Reshaping a nanobody against an archaeal DUF5655 protein

The target was a DUF5655 domain-containing protein from the archaeal class Nitrososphaeria, and the sequence used may be just one domain of it.

Target sequence: MSKFGFYPEKSGISFESHLEGLEEQTRALLLNLRTFIKSLGDNVIEEPRPHRIAYAKSLNFRIFVDVQPKDDSLIISIRKGRTDPLITCIVKSPSELEVIKVQISEAYSKIK

The site combined a helix running through S95 to Q103, a strand from I87 to I90, and the loop residues K80 and P85. The binder was a nanobody, numbered here sequentially along its chain rather than by an antibody convention.

Starting nanobody: EVQLVESGGGLVQAGGSLRLSCVASGITLKNYMMAWYRQPPGNERDWVATILEGTTDYADSVKGRFTVSRDNAKNTLYLQMNSLEPEDTATYYCWDNLLNIWGQGTLVTVSS

At the outset, the nanobody's CDR1 reached the site with N31 and M33, CDR2 with L52, E53 and T55, and CDR3 with N97 and L98. Every structure and binding effect described here was computed, and none was measured. Each trial made its substitutions on the current lead, initially the starting design, and was judged against it.

The first trial was L52Y/L98R. The nanobody's L52 lay against the target's I87, C89, V99 and Q103 and made a backbone hydrogen bond to Q103, while L98 rested on the target's T88 and I90. The variant was a far poorer predicted binder, with no reliable bound structure. A bulky ring or a positive charge could each have disturbed the packing of a leucine, and the pair could not be separated.

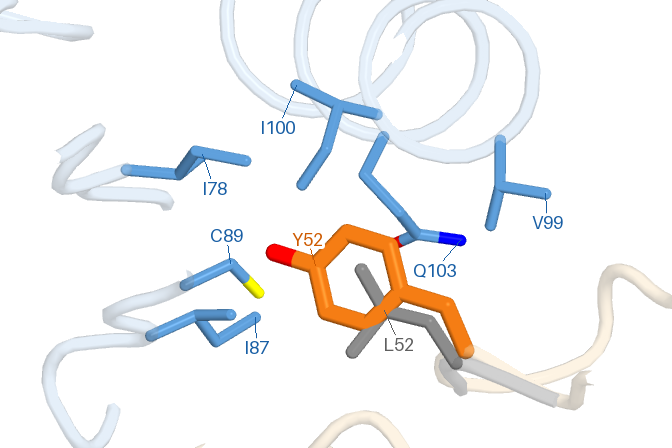
L52Y laid onto the earlier design's pose near the target's I87, C89, V99 and Q103, with the old side chain gray, the new one orange and target residues blue. Only one of the repeated predictions is pictured each time, with dashes for its possible hydrogen bonds; the discussion ignores those that don't recur across predictions.

Next came T50A/N97S/L98I. T50 only grazed the target's V99, N97 touched the target's I90 and hydrogen-bonded to its backbone, and L98 lay on the same strand. Predicted affinity was much lower, and the complex could not be modelled with confidence. Serine may have been too short to reach the backbone, or isoleucine the wrong shape, though no single substitution could be blamed.

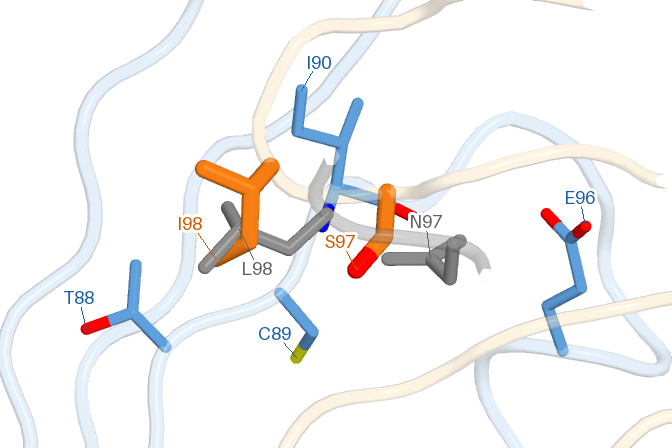
N97S and L98I beside the target's T88, C89, I90 and E96.

T55I changed a threonine that sat on V99 and V102 of the target helix and hydrogen-bonded to Q103. It was computed to be strongly unfavorable and left the binding position uncertain. Isoleucine is larger and has no hydroxyl, so it probably gave up the polar contact while crowding the helix.

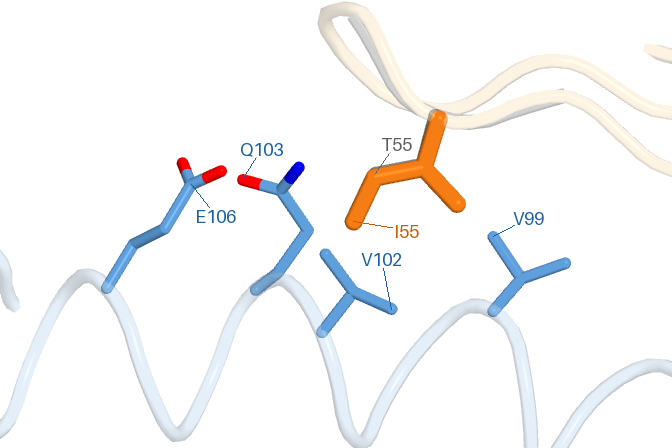
T55I laid onto the earlier design's pose, by the target's V99, V102 and Q103.

E53P replaced a glutamate that formed a salt bridge with the target's K80 and leaned on I87 and Q103. The result was a much poorer predicted binder with no dependable placement. Proline lacks glutamate's reach and restricts the backbone, which may also have distorted CDR2 beside L52.

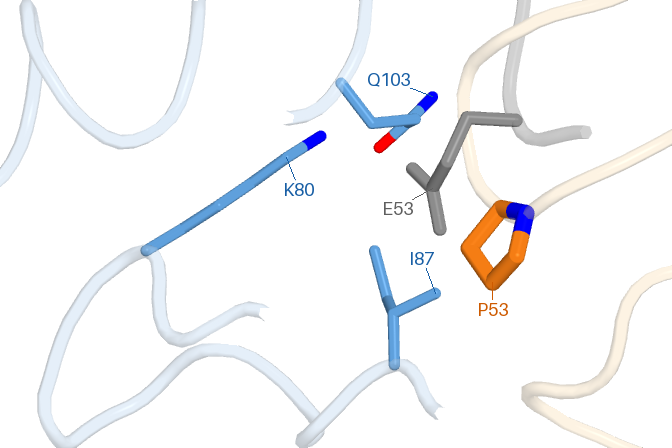
E53P with the target's K80, I87 and Q103.

E53Q swapped the same glutamate, K80's salt-bridge partner, for its neutral amide. Predicted affinity was higher, and this variant became the current lead. Q53 kept the packing against I87 and Q103, but the salt bridge was gone. Glutamine has nearly the same shape, and one plausible reading is that holding a charge beside the greasy I87 had cost more than the salt bridge repaid.

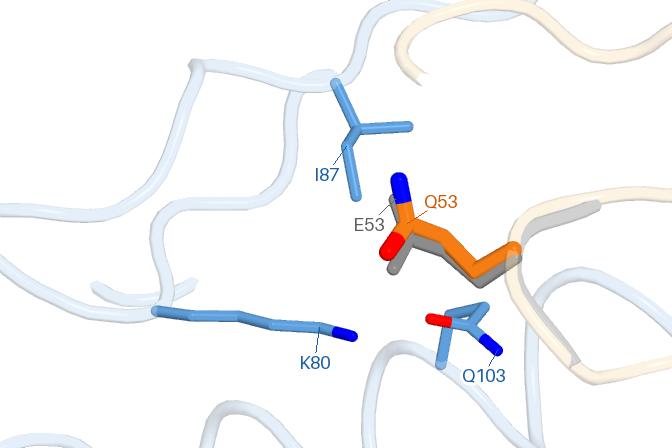
E53Q alongside the target's K80, I87 and Q103.

The following trial tested L52F. In the current lead, L52 nestled among the target's I87, C89, V99, I100 and Q103, still with its backbone bond to Q103. The substitution was computed to be highly unfavorable, and no convincing complex emerged. Phenylalanine is hydrophobic too, so the likely trouble was fitting a larger, flat ring between strand and helix.

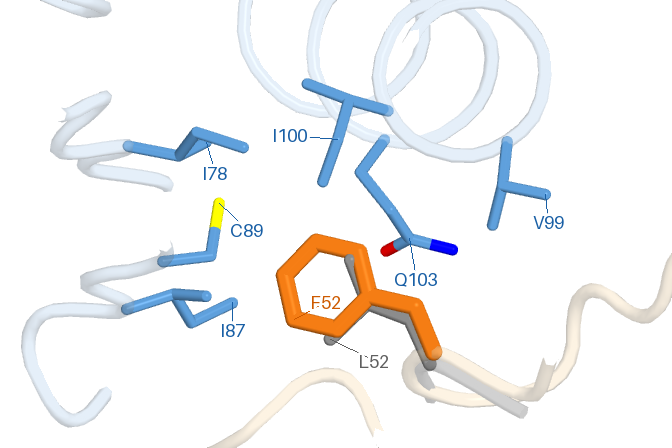
L52F among the target's I87, C89, V99, I100 and Q103.

Q53T shortened the side chain that lay across the target's I87 and Q103. Predicted affinity was far lower, with no trustworthy structure to inspect. Threonine is polar and neutral like glutamine, but it branches next to the backbone and probably could not span the same surface.

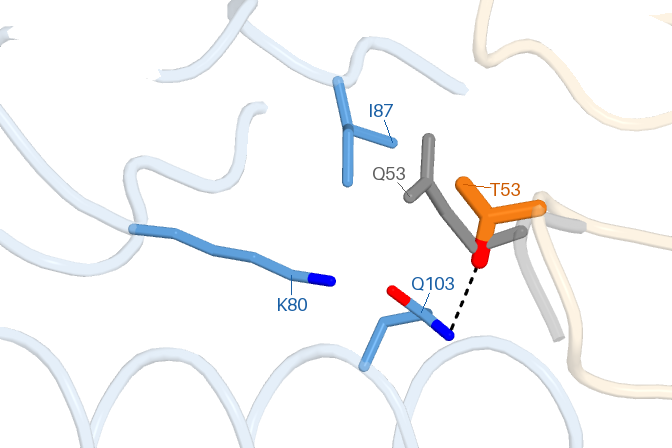
Q53T near the target's K80, I87 and Q103.

T55R/N97Y changed two small polar residues: T55, on the target's V99 and V102 and bonded to Q103, and N97, bonded to the backbone of the target's I90. This made a much poorer predicted binder whose position on the target was unresolved. Either large replacement might have overfilled a spot where a short hydrogen bond had held the chains close.

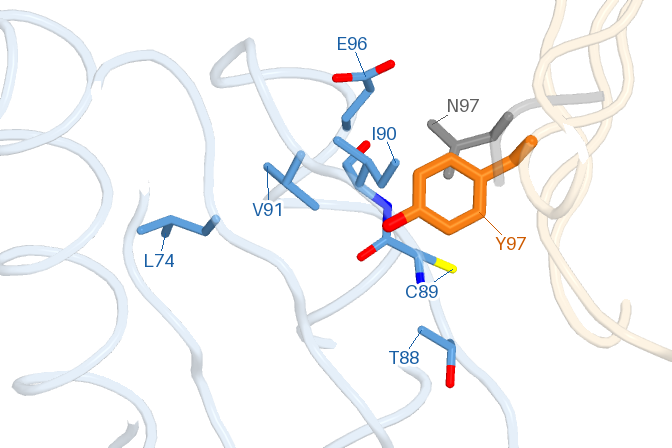
N97Y laid onto the earlier design's pose, near the target's T88, C89, I90 and E96.

L52W put tryptophan in place of the leucine between the target's I87 and C89 on one side and V99, I100 and Q103 on the other. It was computed to be very unfavorable, again without a credible bound model. Together with phenylalanine, it suggested a hollow with too little room for an aromatic ring.

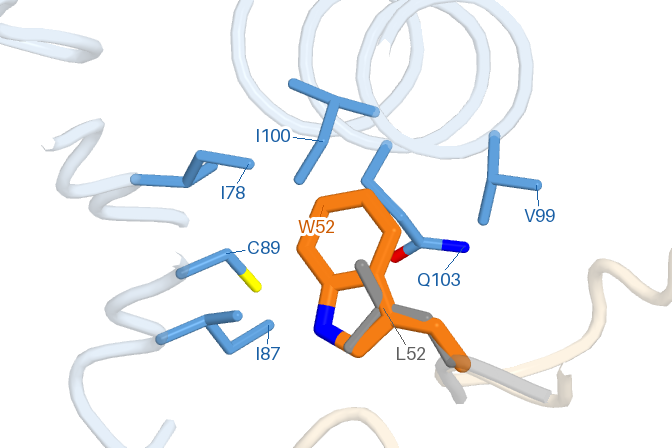
L52W laid onto the earlier design's pose, amid the target's I87, C89, V99 and Q103.

D57V altered a CDR2 aspartate that only brushed the target's S95 and V99. The variant was a better predicted binder and took over as the current lead, carrying E53Q with it. V57 settled against the target's E98 and V99. It probably helped by adding nonpolar contact with the helix, by removing a negative charge near E98, or both.

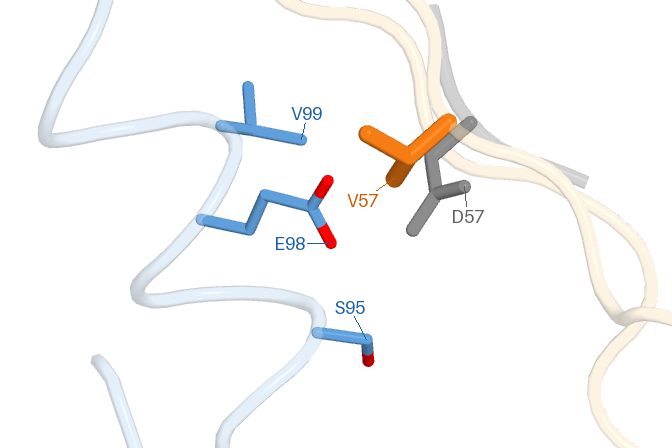
D57V facing the target's S95, E98 and V99.

M33Y/T55H/N97Y placed a ring in each CDR. M33 had touched the target's C89, E96, V99 and I100, T55 had its helix contacts and bond to Q103, and N97 now hydrogen-bonded to the target's E96 as well as the I90 backbone. Predicted affinity was much lower, and no binding arrangement could be trusted. Crowding was a reasonable guess, but the share of each ring was unknown.

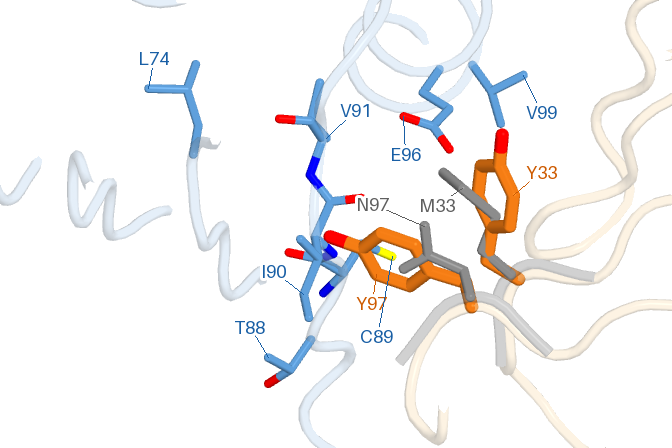
N97Y and M33Y laid onto the earlier design's pose, by the target's C89, I90, E96 and V99.

In N31Y/T50V/W95E, the outgoing N31 rested on the target's P85, T50 lay against V99, and the nanobody's W95 made glancing contact with the target's E96. The combination was computed to be favorable and became the current lead. Y31 stayed on P85, V50 touched the target's S95 as well as V99, and E95 found no steady partner. Elsewhere, L52 picked up contact with the target's I100, and T55 lost its hydrogen bond to Q103. This trial alone could not assign the credit.

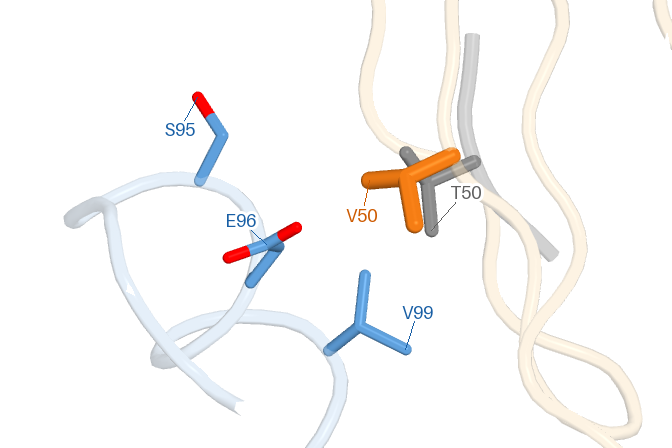
T50V next to the target's S95, E96 and V99.

V50T then reversed one of those substitutions, removing the valine that touched the target's S95 and V99. Predicted affinity was essentially unchanged, and the current lead kept V50. The restored threonine only skimmed V99. The two side chains are similar in size and shape, and valine's extra contact apparently counted for little.

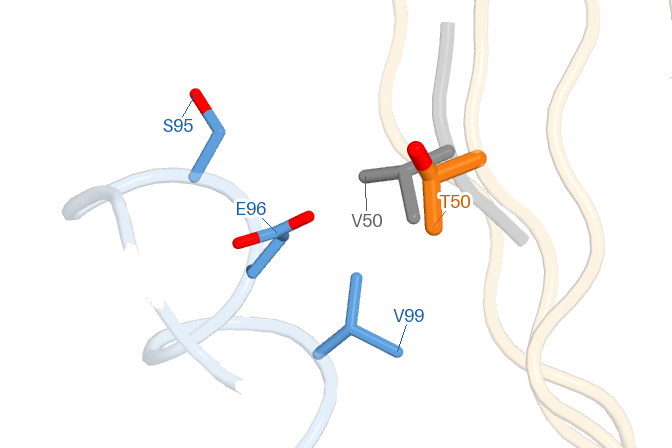
V50T with the target's S95, E96 and V99.

Y31N reversed another, taking away the tyrosine on the target's P85. This was a poorer predicted binder, so Y31 stayed. Asparagine still touched P85, and the identity of the partner therefore did not explain the difference. Aromatic rings often stack well on proline, so tyrosine probably made the better contact, and it likely supplied at least part of the earlier gain.

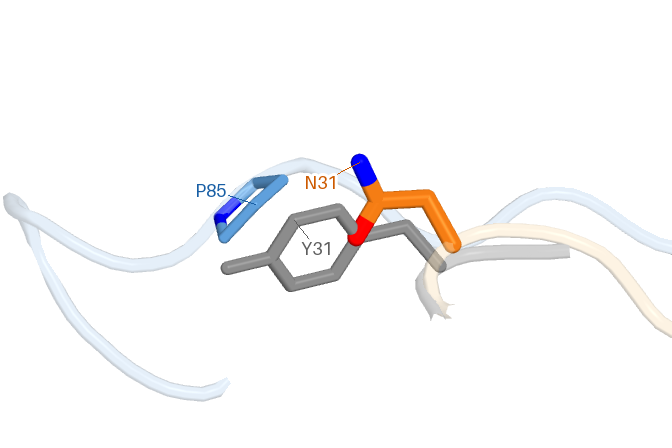
Y31N beside the target's P85.

L98I was now tried alone, on the leucine lying over the target's T88 and I90. It was computed to be strongly unfavorable and yielded no reliable complex. Isoleucine has the same atoms but branches nearer the backbone, so shape appeared to matter here more than hydrophobicity. This substitution could have been enough to explain the loss with T50A/N97S/L98I.

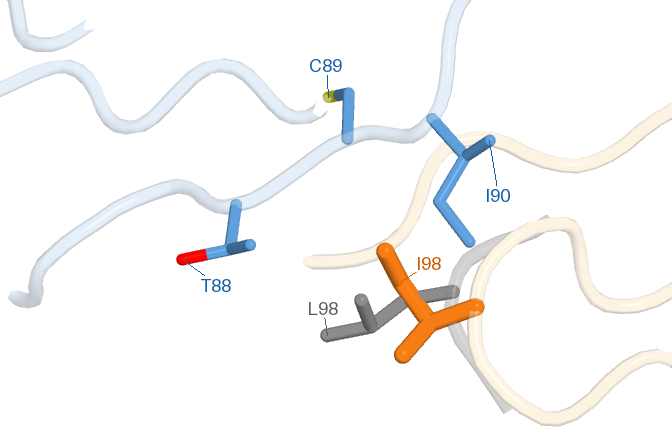
L98I against the target's T88, C89 and I90.

Y31R/L52Y/Q53Y replaced the tyrosine on the target's P85, the leucine between strand and helix, and the glutamine on I87 and Q103. Predicted affinity was far lower, with the nanobody's placement left in doubt. A ring at position 52 fitted the earlier pattern, although the other two substitutions may have contributed.

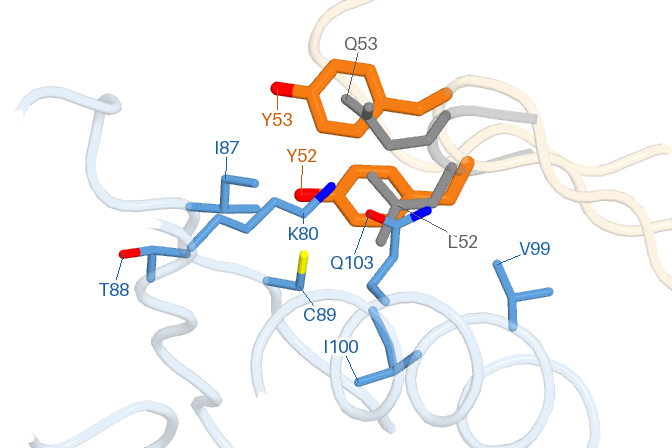
L52Y and Q53Y near the target's K80, I87, C89, V99 and Q103.

T55V exchanged threonine's hydroxyl for a methyl group. In the current lead, T55 touched the target's V99 and V102 without bonding to Q103. The variant was a poorer predicted binder, though it still had a defined interface. V55 held on to V102 but lost V99. Since the hydrogen bond was already absent, its loss was not the obvious cause. Threonine's hydroxyl may simply have suited the polar surroundings near Q103, with the bulkier isoleucine faring worse still.

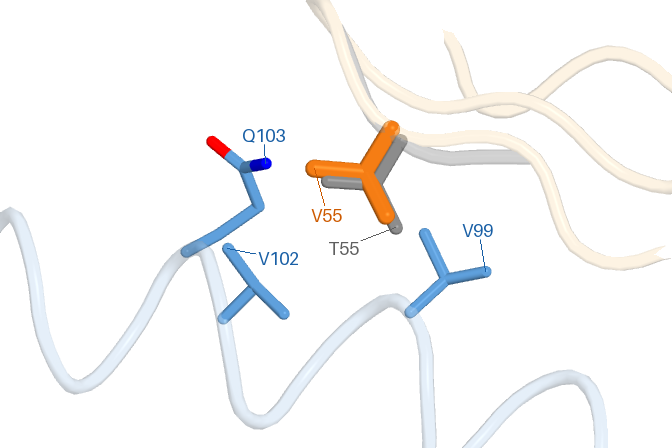
T55V by the target's V99, V102 and Q103.

Q53H put an imidazole ring where glutamine lay along the target's I87 and Q103. It was computed to be highly unfavorable, and the bound structure was uncertain. Only glutamate and glutamine had supported a well-defined complex at this position, which suggested a need for a long, flexible side chain that is slim near the backbone.

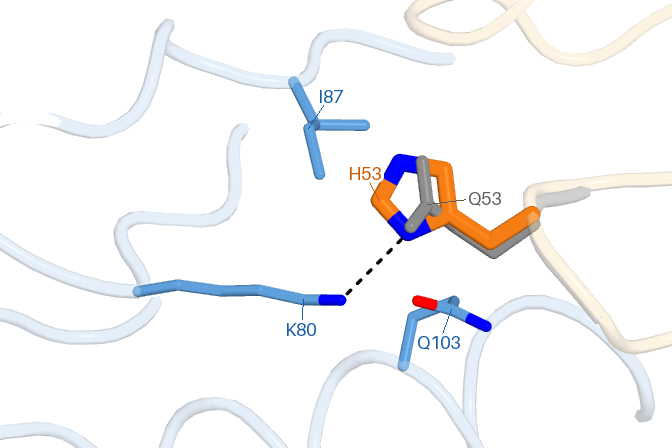
Q53H with the target's K80, I87 and Q103.

Y32H/E95W changed two nanobody residues that had no steady contact with the target, and it restored the original tryptophan at position 95. Predicted affinity was higher, and the variant became the current lead. W95 lay against the target's E96, while H32 remained without a lasting partner. The hydrogen bonds to Q103 from T55 and the L52 backbone returned, whereas M33 and L52 lost touch with the target's I100 and V50 with S95. Trading a negative charge near E96 for a packing surface was a plausible benefit, but an indirect effect of H32 could not be excluded.

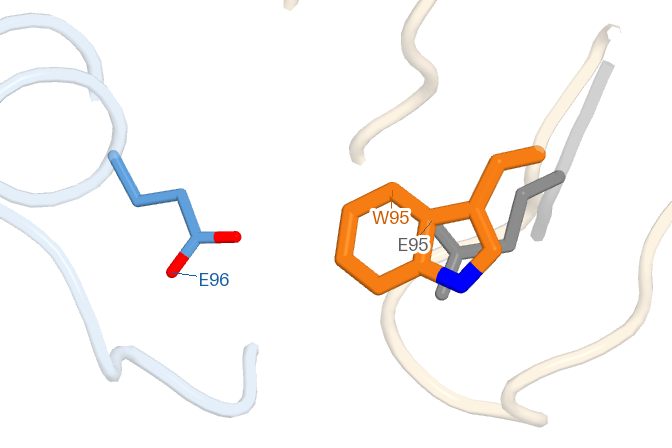
E95W next to the target's E96.

That variant was the best design overall, a far better predicted binder than the start, with a confidently modelled interface in which Q53 also hydrogen-bonded to the target's K80. It differed from the starting nanobody by N31Y/Y32H/T50V/E53Q/D57V.

Final nanobody: EVQLVESGGGLVQAGGSLRLSCVASGITLKYHMMAWYRQPPGNERDWVAVILQGTTVYADSVKGRFTVSRDNAKNTLYLQMNSLEPEDTATYYCWDNLLNIWGQGTLVTVSS

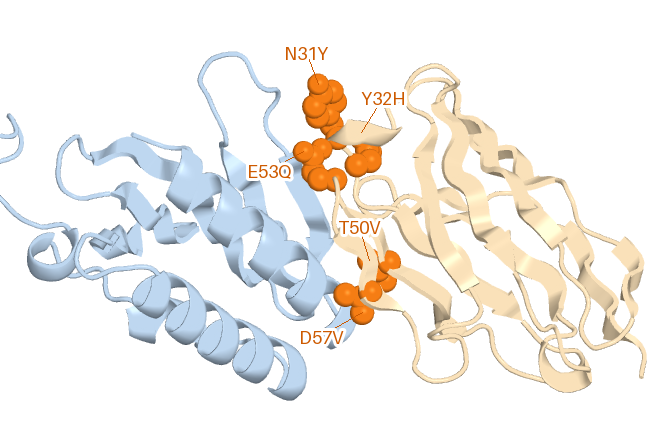
The whole final complex, with the target pale blue, the nanobody pale orange and the side chains that differ from the start as orange spheres.

For this target, the predictions favored a closely fitted center. They favored leucine at nanobody position 52, between the target's I87, C89 and V99, and leucine at 98, over T88 and I90. Beside the target's Q103, they preferred a long neutral amide at 53 and a small hydroxyl-bearing threonine at 55. M33 and the backbone-bonding N97 also carried the interface, though neither was changed alone, so their requirements remained less certain.

Around that center, the predictions favored tyrosine at 31 on the target's P85 and a small hydrophobic residue at 57 by E98 and V99. Position 50 accepted valine or threonine, and tryptophan at 95 was favored only as tested together with H32. The computed results argued against aromatic rings at 52, proline, threonine or histidine at 53, purely hydrophobic replacements at 55, and even isoleucine at 98. They also leaned away from acidic side chains at 53 and 57, even where one could form a salt bridge.